A nanobody against small nuclear ribonucleoprotein F

A binder at this site on small nuclear ribonucleoprotein F, an Sm protein of the spliceosome, faces a mixed surface. Nonpolar side chains on β-strands lie beside charged loop residues and exposed backbone, so the binder must cover the first without stranding polar groups that would otherwise bond to water. All structures and outcomes described here are computational predictions, not laboratory measurements.

Target sequence: EDPRNLPLNPKPFLNGLTGKPVMVKLKWGMEYKGYLVSVDGYMNMQLANTEEYIDGALSGHLGEVLIRCNNVLYIRGVEEEEEDGEMRE

Starting nanobody: EVQLVESGGGLVQPGGSLRLSCAASGRINDSYLLAWFRQAPGQEREFVAGISWNGDLTLYADSVRGRFTNSRDNSKNTLYLQMNSLRAEDTAVYYCAARETRGDIIPLSSEQYPYWGQGTLVTVSS

Here is the predicted structure of the unmutated complex.
């Protein structure tokens, strides 16, 4: 009889994004775009092909990164767009 | 430039403990992320643990979580890795690495780190 555990569980939402491109915004204003590879039981998120954006401008390419979920302001899926139409990297 | 010097490696029995140290010097400052990697023979360097410049963010690879503890002495720019319950699979050369970054994320790929120590060998045997 603990109803708090039934209606809100972020794990199913994050599982639905696994394997998909996502945008992760941190509390500090930085944004990271990459593929969500996994979410562990400690709420750490692993992203692949990660790009860092600061004030909307690409700041760098980080590859694989680990992000603590407690620093995340939001995460959303992004439409799969091949920038400039090329996919070979 | 940044200089990193590891110490504390050695031979230890399974179930034993070791404490590694990484002394950082040079142009290192609170804009740097410090991390431990390890490399077993014939393998790529693998992320072990990372810590943000202020010590508030500490992350571990799944293979070591619960057994290894990362910490930092802010006054001496020294990173420590306490390794407990060691297993044969932990045998490797352990490296301290550093990069400039914000402390919100920890890159897992070794190519993202421009500064490296010389390594300290940990052998878990018998």
């Amino acid at each position: 009889e603990d109803p708090r555990n039934l209606p809100l569980n972020p794990k199913p939402f994050l599982n639905g994004l696994t394997g998909k491109p996502v945008m992760v915004k941190l509390k500090w204003g930085m944004e990271y775009k990459g593929y969500l590879v996994s979410v562990d039981g400690y709420m750490n998120m692993q992203l692949a092909n990660t790009e860092e954006y600061i004030d909307g401008a690409l700041s760098g390419h980080l590859g694989e990164v680990l992000i603590r979920c407690n620093n995340v302001l939001y995460i959303r899926g992004v439409e799969e767009e091949e920038e400039d139409g090329e996919m070979r990297e | 430039e940044v200089q990193l010097v590891e110490s504390g490696g050695g031979l230890v029995q399974p179930g034993g403990s070791l404490r590694l140290s990484c002394a950082a010097s040079g142009r290192i400052n609170d804009s740097y992320l410090l991390a431990w990697f390890r490399q077993a023979p014939g393998q790529e360097r693998e992320f072990v643990a990372g810590i943000s410049w202020n010590g508030d963010l500490t992350l571990y690879a799944d293979s070591v979580r619960g057994r290894f503890t990362n910490s930092r002495d802010n006054s001496k720019n020294t990173l420590y890795l306490q390794m407990n319950s060691l297993r044969a699979e932990d045998t490797a050369v352990y490296y301290c690495a550093a990069r400039e970054t914000r402390g919100d994320i920890i890159p897992l790929s070794s190519e993202q780190y421009p500064y490296w120590g010389q390594g300290t060998l940990v052998t878990v045997s018998s």

Residues are numbered sequentially along each chain, not by an antibody scheme. In the starting model, the nanobody's CDR3 ran alongside the target's Glu64 to Leu66, while CDR2 lay against the target's Asn44, Leu66 and Arg68. Each mutant was made from, and compared with, the best design so far, called the working design. Changed residues always belong to the nanobody, and the partners they touch belong to the target.

1. The first mutant changed Arg102 to Phe in CDR3, where the arginine had rested against Met30. It was predicted to bind more weakly, and no reliable bound structure emerged. Phenylalanine ordinarily suits a methionine neighbor, but a rigid ring may have been a poor substitute for a flexible chain whose charged tip can remain in water.

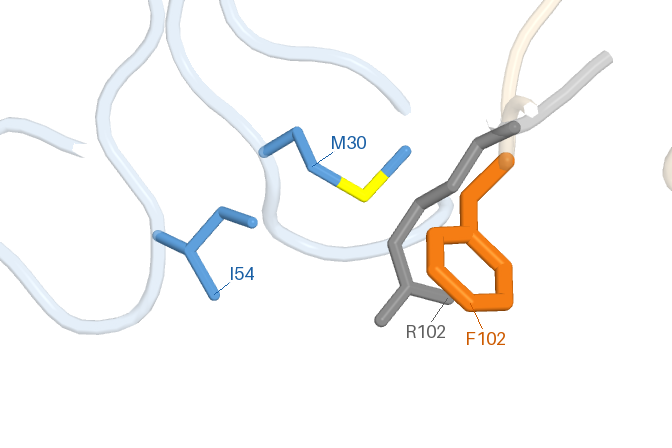
Arg102 to Phe beside the target's Met30 and Ile54, with the old side chain gray, the new one orange and target residues blue, as in all the close-ups. Here and below, any dashes link polar atoms that lie close in one sampled model; only those that persist from model to model count as bonds in the text.

2. Ile105 of CDR3, which nestled among Tyr32, Val65 and Ile67, was changed to Ser. Predicted binding weakened, and the model could not place the nanobody with confidence. A small hydroxyl-bearing side chain would probably leave this hydrophobic patch poorly covered.

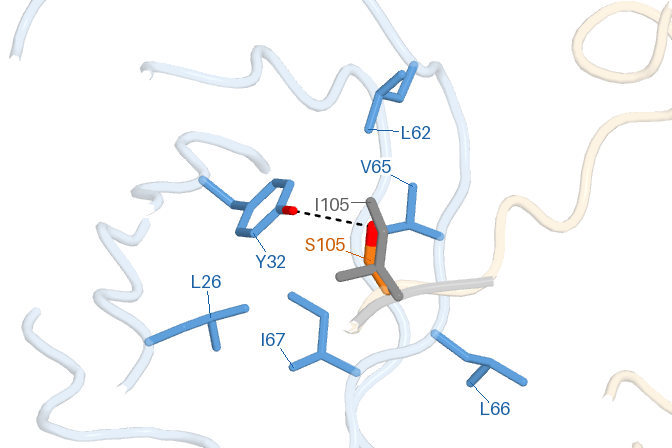
Ile105 to Ser among the target's Tyr32, Val65 and Ile67.

3. Leu108 to Val shortened a CDR3 side chain that touched Gln46, Glu64, Val65 and Leu66, at a position whose backbone also hydrogen-bonded to that of Glu64. The mutant was predicted to bind more weakly, with its placement uncertain. Valine is also hydrophobic, but it branches closer to the backbone and may have lacked the reach or shape to replace leucine.

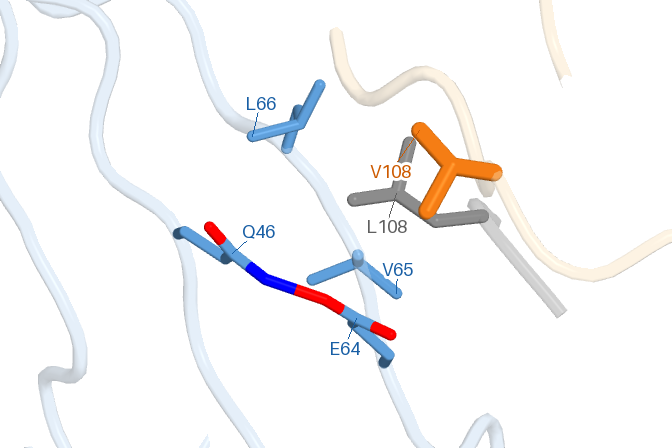
Leu108 to Val with the target's Gln46, Glu64, Val65 and Leu66.

4. Three changes came together: Leu57 to Val in CDR2, and Ile106 to Ser and Leu108 to Phe in CDR3. Leu57 had leaned on Arg68, Ile106 had shared a backbone hydrogen bond with Leu66, and Leu108 had covered Gln46 and Glu64 through Leu66. Weaker binding was predicted, without a dependable structure. Serine retains the backbone groups but favors an extended strand less than isoleucine does, although either of the other changes could equally have been responsible.

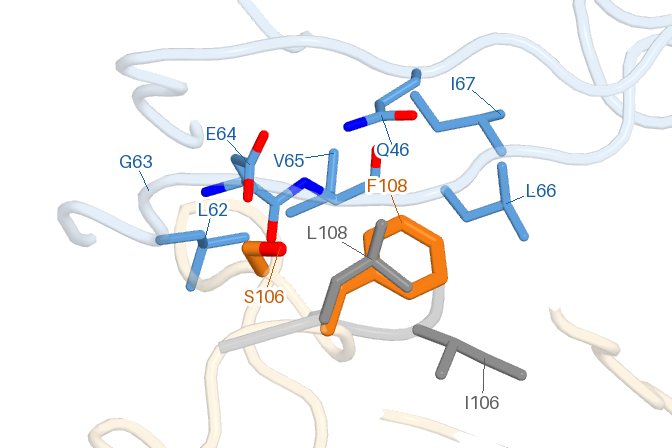
Leu108 to Phe and Ile106 to Ser, overlaid on the earlier design's pose, with the target's Gln46 and Leu62 through Ile67.

5. Arg99 to Phe altered a CDR3 residue that only grazed Leu62. This mutant was expected to bind more weakly and had no well-defined position on the target. So faint a contact does not explain the loss; the arginine may instead have helped to shape its own loop.

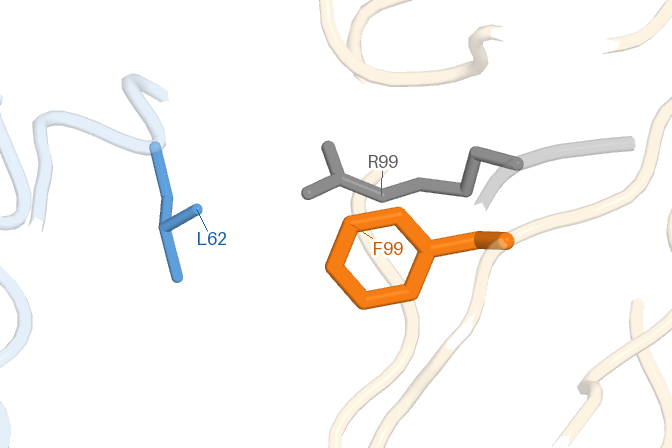
Arg99 to Phe near the target's Leu62.

6. Pro107, in light contact with Glu64 and Val65 from CDR3, was changed to Val. The mutant was predicted to bind more tightly and became the working design. Val107 brushed the same residues and also Leu62. Nearby, the nanobody's Ile106 took over packing against Leu66 from Leu108, and its Ser109 gained a hydrogen bond to the Glu64 backbone. Since valine favors an extended chain and lacks proline's constraining ring, it probably let the loop settle more comfortably along the target strand.

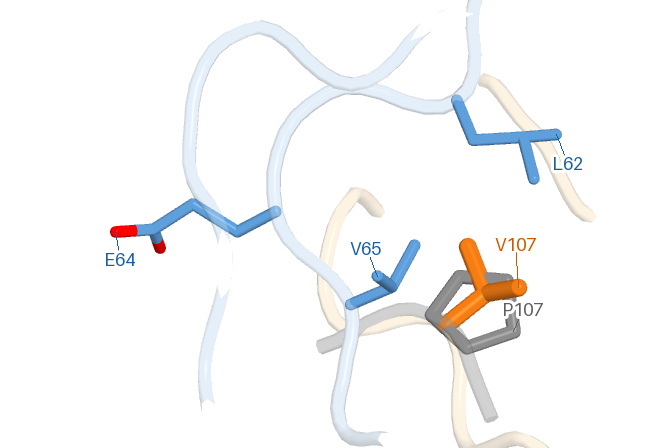
Pro107 to Val with the target's Leu62, Glu64 and Val65.

7. The next mutant combined Leu59 to Arg in CDR2 with Arg99 to Gln. Leu59 had lain against Leu66, and Arg99 at the fringe of Leu62. The prediction was for weaker binding. Arg59 kept the Leu66 contact and hydrogen-bonded to Gln46, while Gln99 had no consistent partner. The nanobody's Arg102 shifted from the target's Ile54 to Leu62, and its Asp104 gained contact with Asn71 and a backbone bond to Arg68. The added bonds therefore did not account for the result, though they may have cost more in lost hydration than they returned.

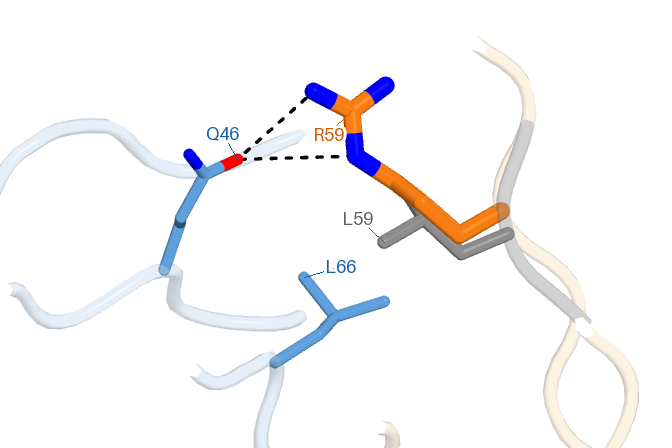
Leu59 to Arg with the target's Gln46 and Leu66.

8. Leu57 to Ile, Gly103 to Ser and Ile105 to Leu were made together. Leu57 had touched Leu66 and Arg68, Gly103 of CDR3 had skimmed Met30 and Tyr32, and Ile105 had sat against Tyr32 and Ile67. Predicted binding fell sharply, and no trustworthy complex was obtained. Two changes only moved a branch point, but that can matter in a close fit, and the third put a side chain where the loop may have needed glycine's freedom. Their effects could not be separated.

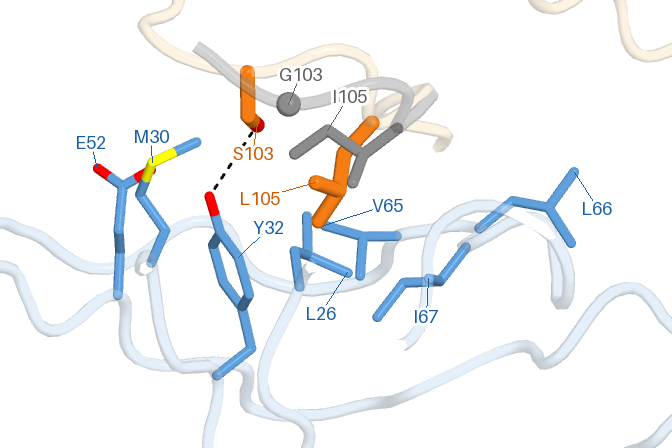
Ile105 to Leu and Gly103 to Ser near the target's Met30, Tyr32, Val65 and Ile67.

9. This mutant carried Asp56 to Leu in CDR2, with Arg99 to Phe and Ser109 to Gly in CDR3. The Asp56 backbone had hydrogen-bonded to Arg68, Arg99 had just reached Leu62, and Ser109 had bonded to the Glu64 backbone. It was predicted to bind far more weakly, and its docking was unresolved. Phe99 had already been unfavorable alone, and removing a negative charge near Arg68 or loosening the loop with glycine may have added to the cost.

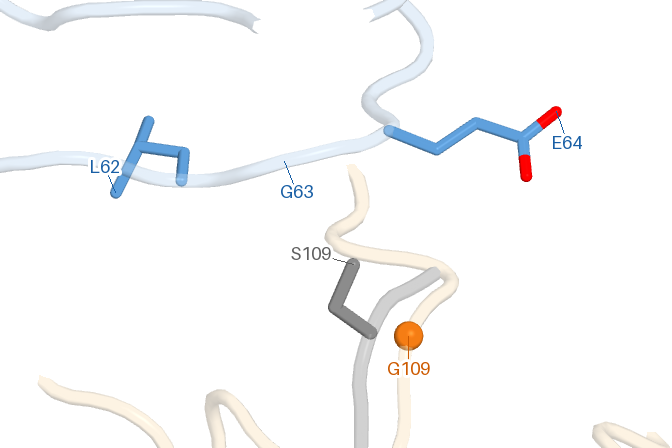
Ser109 to Gly beside the target's Leu62, Gly63 and Glu64.

10. CDR2 received Ser52 to Asn, Asn54 to Asp and Leu57 to Phe. The first two residues had no lasting target contact, whereas Leu57 lay on Leu66 and Arg68. Tighter binding was predicted, and all three changes entered the working design. Phe57 spanned Asn44, Leu66 and Arg68, Asn52 grazed Arg68, and Asp54 still had no regular partner. The nanobody's Asp56 formed a salt bridge with Arg68, and its Asp104 packed against that arginine and bonded to its backbone, though Ile106 lost its packing on Leu66. A broad ring and extra negative charge both plausibly suit an arginine, but no single change could be credited.

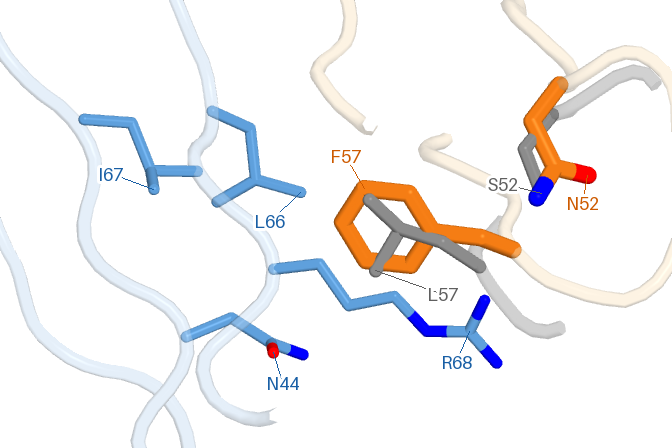
Leu57 to Phe and Ser52 to Asn with the target's Asn44, Leu66 and Arg68.

11. Ile105 to Val was paired with Ser109 to Lys. The isoleucine had contacted Tyr32 and Ile67, and the serine had bonded to the Glu64 backbone. This mutant was predicted to bind more tightly and replaced the working design. Val105 touched Tyr32, Val65 and Ile67, while Lys109 gave up the hydrogen bond and only brushed Leu62, Gly63 and Glu64. New hydrogen bonds joined the nanobody's Asp104 backbone to Asn71 and its Gln112 to the His61 backbone. Valine, still hydrophobic and β-branched, may have seated the loop more closely, or lysine may have benefited from the nearby glutamate.

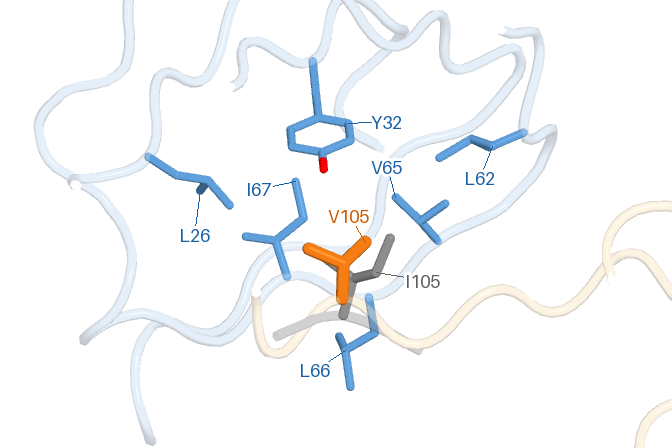
Ile105 to Val among the target's Tyr32, Val65 and Ile67.

12. Leu33 to Ile in CDR1 accompanied Phe57 to Leu and Gly103 to Ala. Leu33 had no steady partner, Phe57 covered Asn44, Leu66 and Arg68, and Gly103 lightly touched Trp28, Met30 and Asn71. Much weaker binding was predicted. Ile33 remained off the interface, Leu57 kept all three partners, and the nanobody's Ile106 regained packing on Leu66. The Ala103 backbone bonded to Asn71, but neighboring Asp104 lost its own bond to Asn71 and both its salt bridge and backbone bond with Arg68. The added methyl group may have displaced this stretch of loop, although it was not tested alone.

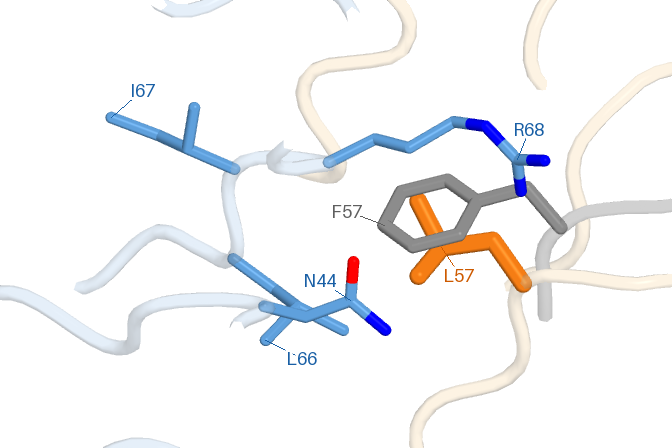
Phe57 to Leu with the target's Asn44, Leu66, Ile67 and Arg68.

13. Asn52 to Ala, Phe57 to Tyr and Gly103 to Leu formed the next mutant. Asn52 had grazed Arg68, Phe57 had spanned Asn44, Leu66 and Arg68, and Gly103 had skirted Trp28, Met30 and Asn71. It was expected to bind much more weakly, and no convincing arrangement was found. Crowding at position 103 would fit the earlier serine and alanine mutants, but an unsatisfied tyrosine hydroxyl or the missing asparagine could also have contributed.

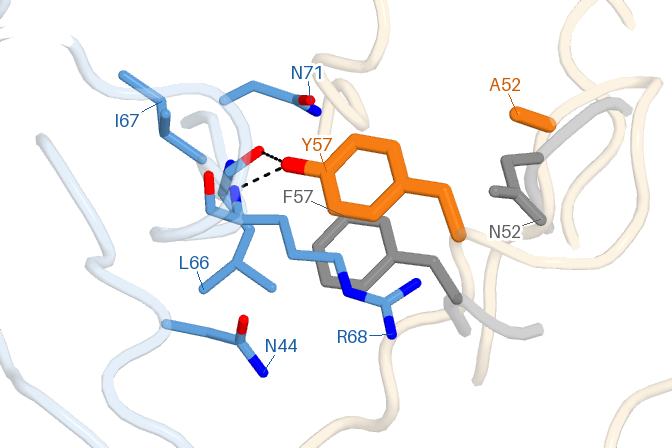
Phe57 to Tyr and Asn52 to Ala near the target's Asn44, Leu66, Arg68 and Asn71.

14. Thr58 to Ile in CDR2 was combined with Val105 to Ala and Ile106 to Phe. Thr58 had just touched Leu66, Val105 had occupied the patch of Tyr32, Val65 and Ile67, and Ile106 had paired with the Leu66 backbone. The predicted loss of binding was large, and the complex was poorly defined. Alanine probably underfilled the patch, as serine may have done, though the two bulkier replacements were also possible causes.

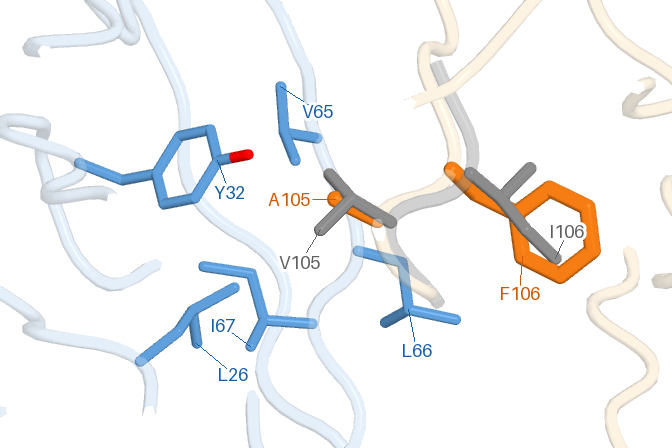
Val105 to Ala and Ile106 to Phe with the target's Tyr32, Val65, Leu66 and Ile67.

15. Phe57 to Leu was joined by Asp104 to Gly in CDR3. Phe57 had rested on Asn44, Leu66 and Arg68. Asp104 had packed against Arg68 and Asn71, bonded to both through its backbone and formed a salt bridge with Arg68. The mutant was predicted to bind far more weakly. Leu57 retained only Arg68, Gly104 merely skimmed Leu26, Trp28, Leu66, Ile67 and Asn71, and the nanobody's Arg102 left Met30. Both changes stripped contacts from around Arg68, and the lost charge pair was likely part of the cost.

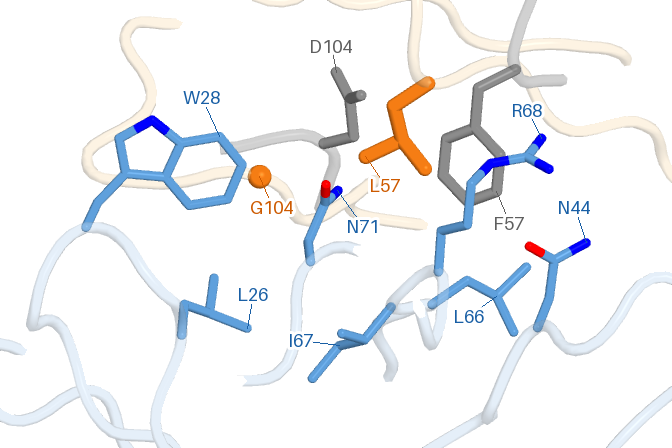
Asp104 to Gly and Phe57 to Leu near the target's Trp28, Asn44, Leu66, Arg68 and Asn71.

16. Phe57 to Pro and Leu108 to Ala reduced two hydrophobic side chains. Phe57 had covered Asn44, Leu66 and Arg68, while Leu108 had touched Glu64 and Val65 and bonded to the Glu64 backbone. Predicted binding was weaker. Pro57 lost Asn44, and Ala108 lost Val65 but kept the backbone bond. The nanobody's Arg102 gained a salt bridge with the target's Glu52, and its Gly103 bonded to Asn71, while Asp104 lost its backbone bonds to Arg68 and Asn71. The new polar contacts apparently did not repay those losses and the reduced packing.

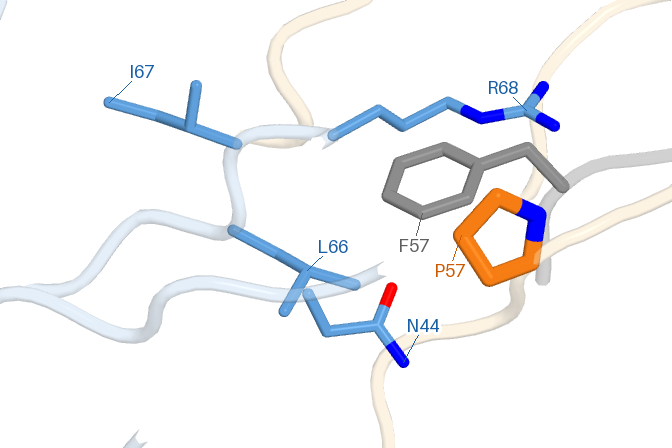
Phe57 to Pro with the target's Asn44, Leu66, Ile67 and Arg68.

The best design overall was mutant 11, which carried Asn52, Asp54, Phe57, Val105, Val107 and Lys109. It was predicted to bind far more tightly than the starting nanobody, and its interface was modelled with confidence.

Final nanobody: EVQLVESGGGLVQPGGSLRLSCAASGRINDSYLLAWFRQAPGQEREFVAGINWDGDFTLYADSVRGRFTNSRDNSKNTLYLQMNSLRAEDTAVYYCAARETRGDVIVLKSEQYPYWGQGTLVTVSS

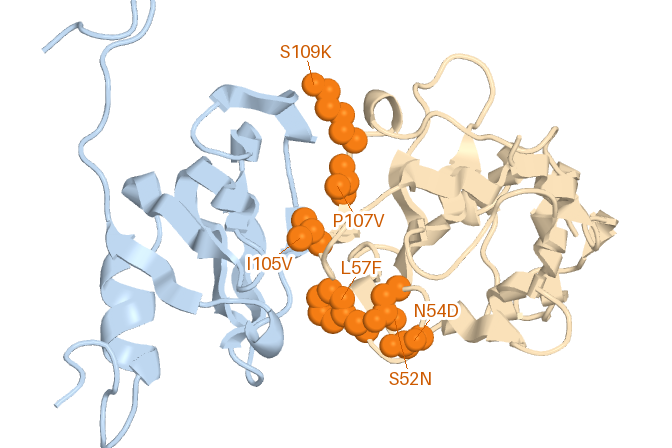
The whole final complex, with the target pale blue, the nanobody pale orange and side chains that differ from the start as orange spheres.

For this target, the predictions favored an extended CDR3 whose positions 104, 106 and 108 paired with the backbone of the target's Arg68, Leu66 and Glu64. They favored a β-branched hydrophobic residue, Val or Ile, at nanobody position 105 against the target's Tyr32, Val65 and Ile67, along with Val over Pro at 107 and Leu at 108. The target's Arg68 was best served by the nanobody's Asp56 and Asp104 together with Phe57, whose ring also covered the target's Asn44 and Leu66. Nanobody residues Leu59, Arg102 and Gln112 completed the interface at the target's Leu66, Met30 and Leu62, respectively.

The predictions argued against Phe at nanobody positions 99 and 102, Ser at 105 and Val at 108, each of which was tested alone. Less directly, since these changes came in combinations, they argued against adding a side chain at Gly103, replacing Ile106 or Phe57, or removing the aspartates beside the target's Arg68. Throughout, an extra hydrogen bond or salt bridge did not by itself ensure tighter predicted binding.